The target is a bacterial CsbD-like domain-containing protein, or possibly one domain of it: MDPTKDILQGKWPELNGPVKQQWGKLTDDDLRQLSGKTEELVGVLRQRYGYGQVQAEIEINHWLRDRDQMPQDPAAAARKSGTADTAS

The starting design is a 92-residue minibinder: SKYPPGPGGVYSDATADAMLNDPNISIEDLQNLLYSLVYTSTSKKEWEKLRDKVHAANLAVDAESYRRLYRIIAGKSPRIRRALELLIRKLQ

The two are predicted to dock like this:
């Protein structure tokens, strides 16, 4: 259902280091506890950064898109189709 | 939460409008909506400049932080303006 979930879980061994680089407040212990499940990463981002659930989901999704890890960015599609009132 | 987001943490226009018209909407739901609206209402480059400011206001959770943010982003969209007005009213 959530493509972010599939990508993170499938590529976790190669994403572990980049995750630490992106979110420097994550401790090495935080990273060792992660198995690639999106909900686990959301949890540590919420704990260390004070993100809400939605913020953490958007940040992970944006980060994966920015790394060219996702075939299509749903937020970018929404920005193009549903953003006629962008920049108000 | 009464308002779960869609895929990628993004609210549809219909859900966003329902949230903005709910007189009992929670601060948490408004914070989620604000972040989502800024993400979907700005270009990638603008959003990358704004994301930390929105996050900082959501962490501070006080009217003055949202008033400062209002001066920067309320003009980006009517929905953003409304979300900020609601947050400020609930927190002052």

The site is mostly helical, centered on the target's V54, Q55, I58, E59 and H62, with a loop from G50 to G52 at one end and R65 and D66 at the other. All structures and binding effects described here are computed, and none has been measured. Replacements are made in the binder, and each mutant is compared with the baseline, the best design so far.

The first mutant, N to Y at position 32, is strongly disfavored by the calculation. The asparagine, in the binder's second helix, lies against target V54. With tyrosine the model finds no reliable placement for the binder, which suggests that a bulky ring does not fit here.

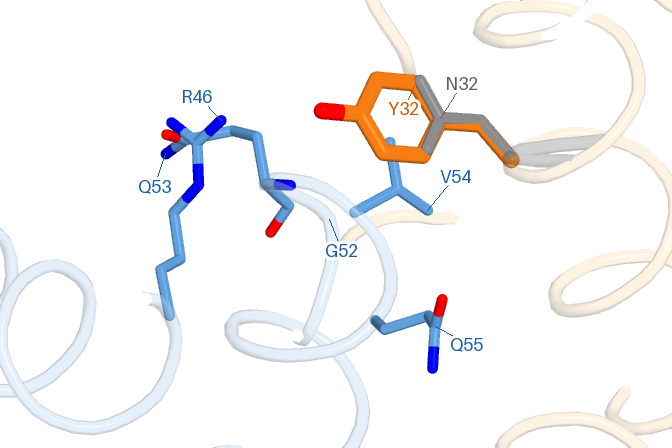
N to Y at position 32, overlaid on the baseline complex near target R46, V54 and Q55, with the old side chain gray, the new one orange and target residues blue. Here and below, any dashes link polar atoms that lie close in one sampled model; only those that persist from model to model count as bonds in the text.

Combining Y to F at position 35 with H to Q at position 55 lowers predicted affinity. In the second helix, phenylalanine still touches target Q55 and I58 but lacks the hydroxyl that bonded to target E59. In the third, glutamine preserves histidine's hydrogen bond to the backbone of target Y49 but not the one to target Q55. Either loss could be responsible.

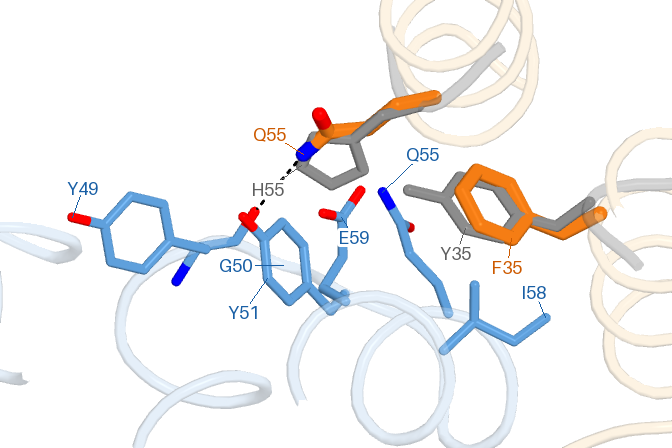
Y to F at position 35 and H to Q at position 55, with target Y49, Q55, I58 and E59.

E to D at position 48 is predicted to weaken binding. This third-helix residue still hydrogen-bonds to target H62 and no longer sits near the like charge of target D66. However, it stops resting against that histidine and the binder shifts, so glutamate's extra reach may matter.

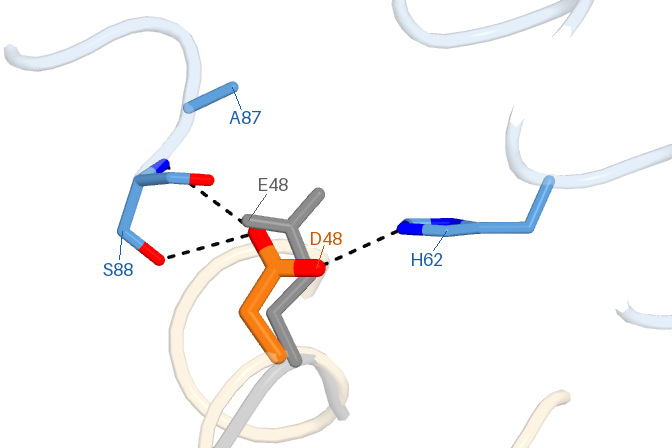
E to D at position 48 near target H62, with the old binder overlaid on the new complex.

With R to K at position 51 and K to A at position 76, the design is less likely to bind, by the model. Lysine keeps the third helix's salt bridge to target E59, while position 76, in the fourth helix, makes no lasting contact in either form. The binder moves, but the contacts offer no clear explanation.

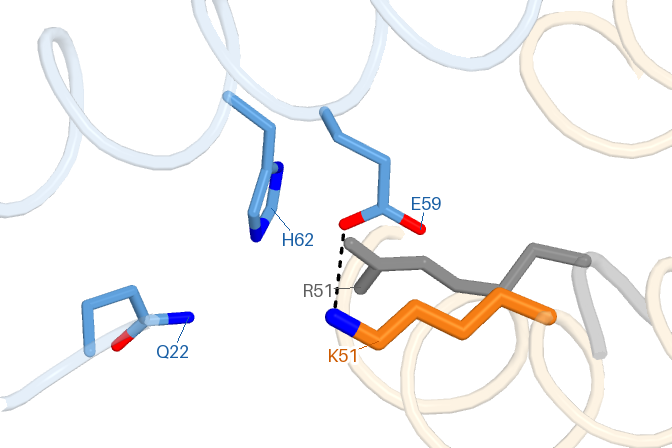
R to K at position 51, with target Q22, E59 and H62.

Predicted affinity falls with Y to L at position 39, in the second helix. Leucine retains contact with target I58 and H62 but loses target A75, and the binder resettles without the hydrogen bond from its E48 to target H62. The cost may therefore be partly indirect.

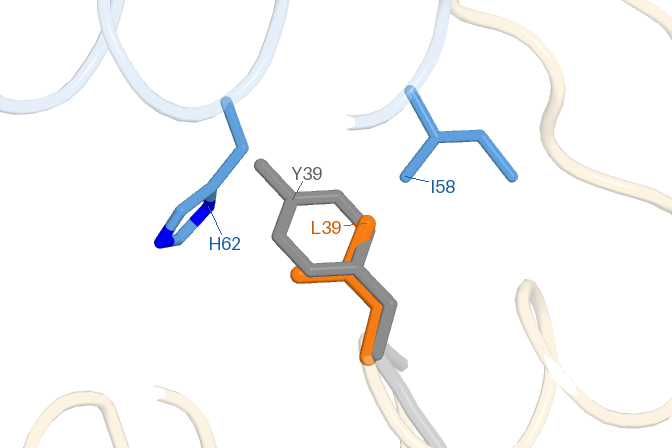
Y to L at position 39 beside target I58 and H62, with the old binder overlaid on the new complex.

E to L at position 28 is disfavored by the calculation. The second-helix glutamate only grazes target R46, and leucine makes no persistent contact as the binder shifts. Even a loose attraction between opposite charges may help to orient it.

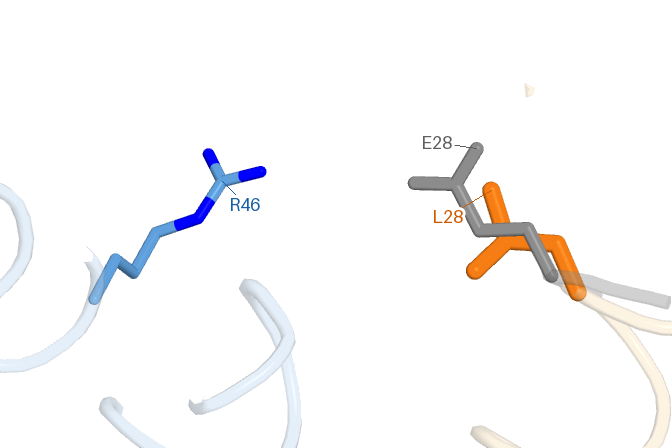
E to L at position 28, with target R46.

Pairing Y to F at position 39 with K to R at position 44 is predicted to weaken binding. Phenylalanine touches target I58, N61, H62 and R65. Arginine, in the third helix, keeps the salt bridge to target D66 and bonds to target Q69, but leaves target H62 and approaches the positive target R65. Binder E48 also loses its hydrogen bond to target H62. These costs seem to outweigh the gains, which include a bond from the backbone of binder G8 to target D2.

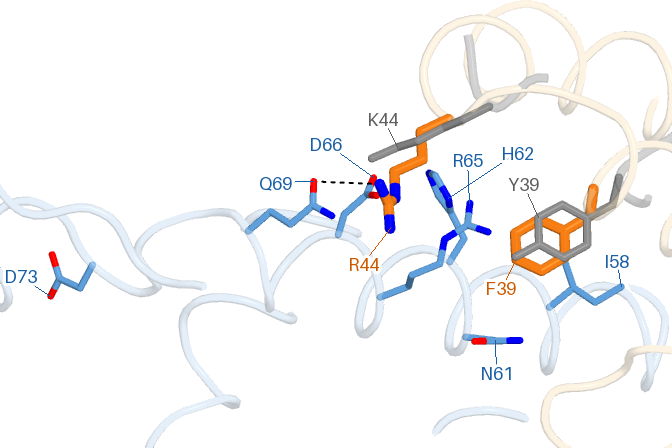
Y to F at position 39 and K to R at position 44, with target I58, H62, R65, D66 and Q69.

A to V at position 16 raises predicted affinity. Neither residue, in the first helix, makes a lasting target contact. The binder nevertheless shifts, so that its N32 gains a hydrogen bond to the backbone of target V54 while its Y39 leaves target H62. The larger side chain may act by adjusting the binder's own packing. This mutant becomes the baseline.

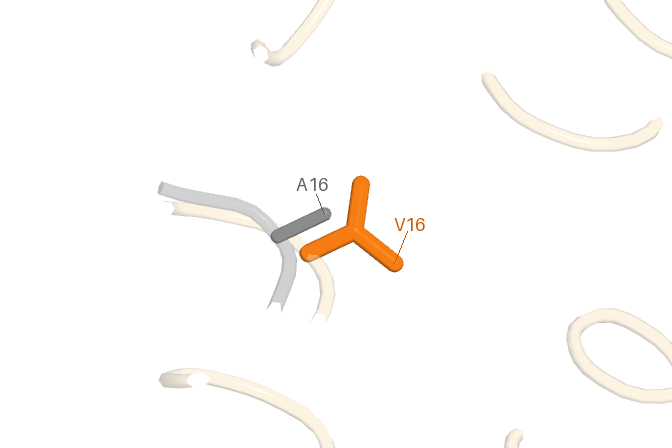
A to V at position 16, with no target residue close enough to show.

V to I at position 54 leaves predicted affinity essentially unchanged. This third-helix position has no stable contact with the target before or after, consistent with an added carbon mattering little. The baseline keeps valine.

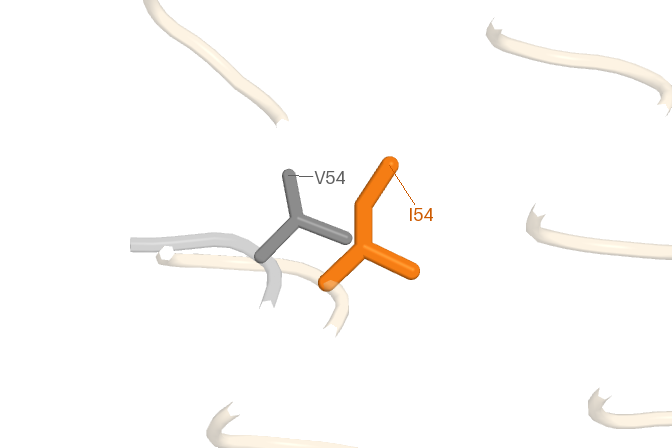
V to I at binder position 54, with no target residue near enough to draw.

The calculation disfavors T to S at position 42 together with K to R at position 44. Position 42, in a loop, loses its backbone hydrogen bond to target R79, and arginine again trades contact with target H62 for a bond to target Q69. Binder Y39 regains target H62, but binder N32 loses its backbone partner and binder W47 leaves target E59. Neither replacement can be blamed alone.

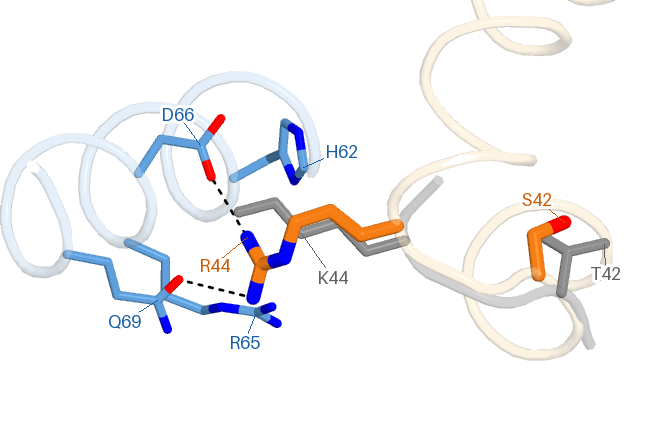
T to S at position 42 and K to R at position 44, with target H62, D66 and Q69 and the old binder overlaid on the new complex.

A mutant with P to Y at position 5 and N to L at position 32 is far less likely to bind, by the model. The loop proline and the asparagine both touch target V54 in the baseline, and no dependable complex emerges without them. Leucine's side chain cannot hydrogen-bond to the target backbone, although losing the rigid proline may also contribute.

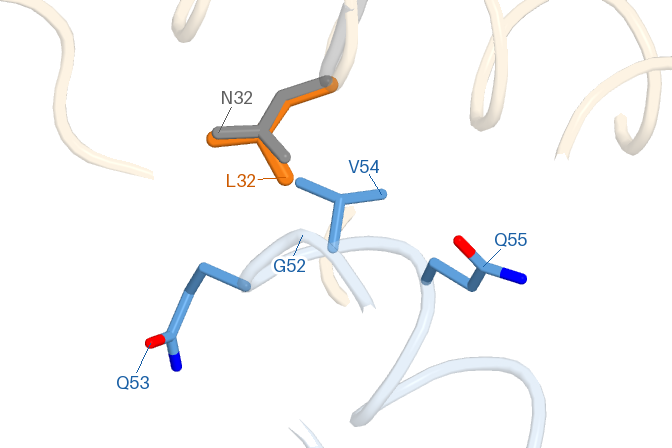
N to L at position 32, overlaid on the baseline complex near target Q53, V54 and Q55.

W to Y at position 47, together with V to I at position 54, is predicted to strengthen binding. Tryptophan, in the third helix, lies against target I58, E59 and H62. As the binder shifts, tyrosine keeps a ring against target I58 and H62 and adds a hydrogen bond to target E59. Isoleucine still makes no lasting contact and was neutral alone, so tyrosine probably supplies the gain. Both replacements enter the baseline.

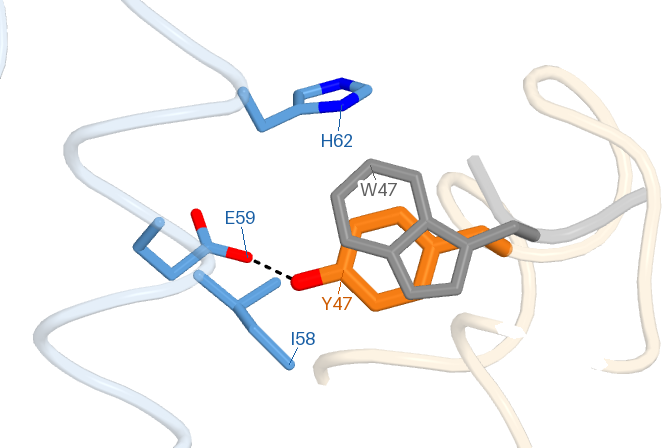
W to Y at position 47, with target I58, E59 and H62.

Predicted affinity falls sharply with Y to K at position 47 and E to Y at position 48. Lysine gives up target I58 and E59 and only brushes target H62. The new tyrosine touches that histidine but hydrogen-bonds to target D66 instead, and binder K44 loses its contact with target H62. A ring at position 48 apparently cannot stand in for one at 47.

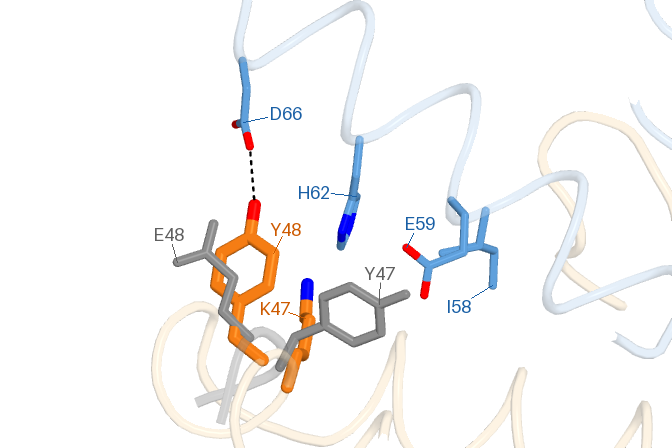
Y to K at position 47 and E to Y at position 48, with target I58, E59, H62 and D66.

Y to V at position 35 with Y to E at position 39 is heavily disfavored by the calculation. Valine touches target V54 and E57 but loses target Q55, I58 and the bond to E59. Glutamate forms a salt bridge with target R65, where tyrosine had a hydrogen bond, and also bonds to target N61. Meanwhile the binder moves, and its K44 and E48 lose target H62. The new polar contacts appear to be poor compensation.

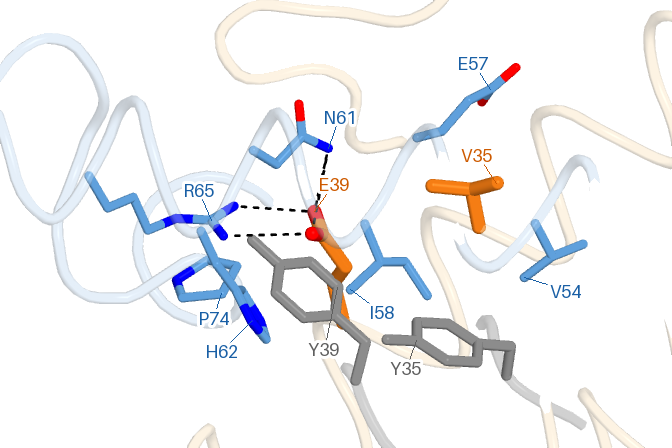
Y to V at position 35 and Y to E at position 39, with target V54, E57, I58, N61 and R65.

Y to Q at position 35 is predicted to weaken binding greatly. Glutamine touches only target Q55, giving up target V54, I58 and the hydrogen bond to E59. Binder N32 also loses its bond to the target backbone, despite new contacts elsewhere with target D2 and N61. Polarity alone, it seems, cannot replace a broad ring tipped with a hydroxyl.

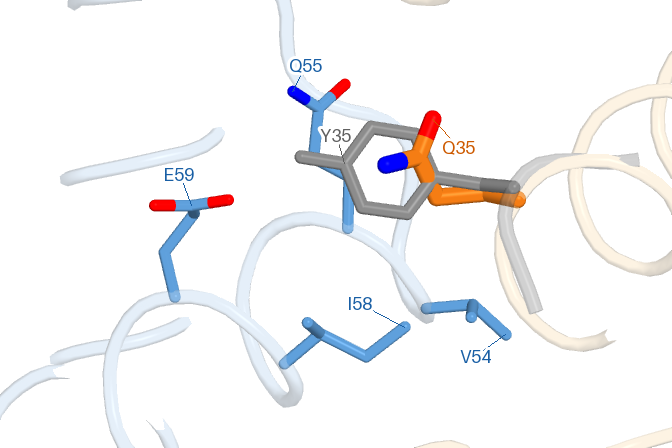
Y to Q at position 35, with target V54, Q55, I58 and E59.

On its own, Y to K at position 47 makes the design much less likely to bind, by the model. No trustworthy arrangement of the complex is found. Although lysine could in principle pair with target E59, it probably cannot cover target I58 and H62 as the ring does.

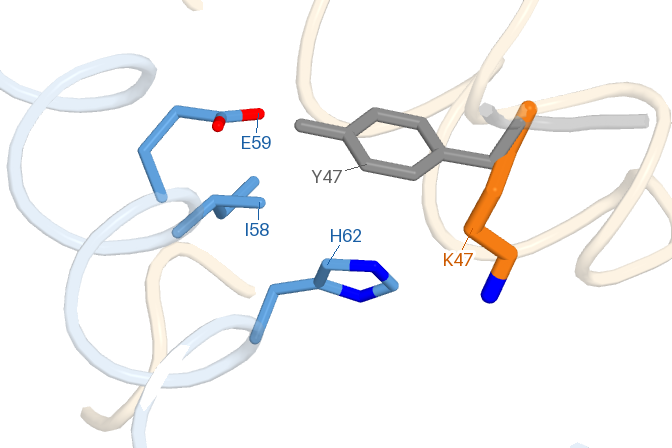
Y to K at position 47, overlaid on the baseline complex near target I58, E59 and H62.

The best design carries A to V at position 16, W to Y at position 47 and V to I at position 54. The calculation strongly favors it over the start and predicts its interface with confidence. Its sequence is: SKYPPGPGGVYSDATVDAMLNDPNISIEDLQNLLYSLVYTSTSKKEYEKLRDKIHAANLAVDAESYRRLYRIIAGKSPRIRRALELLIRKLQ

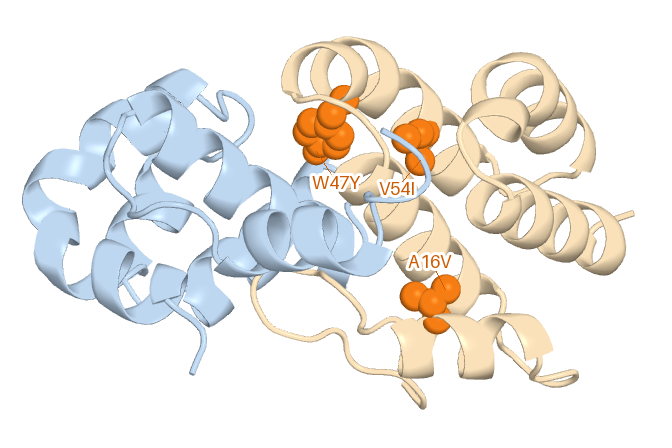
The final complex, with the target pale blue, the binder pale orange and the side chains changed from the start as orange spheres.

Against this target, the predictions favor tyrosines at binder positions 35 and 47, each laying a ring on target I58 and offering a hydroxyl to target E59. They also favor a compact asparagine at position 32, which touches target V54 and bonds to its backbone. Away from the interface, valine is preferred to alanine at position 16, while valine and isoleucine serve about equally at position 54.

Around this core, the favored design keeps binder Y39 against target I58, binder K44 and E48 against target H62, and binder H55 bonded to the backbone of target Y49. Salt bridges join binder E28, K44 and R51 to target R46, D66 and E59, respectively. The evidence for positions 44, 51 and 55 is less direct, since they change only in paired replacements. Above all, the predictions argue against removing the ring at position 35 or 47, placing a larger, more hydrophobic residue at 32, or trading central contacts for polar ones at the edge.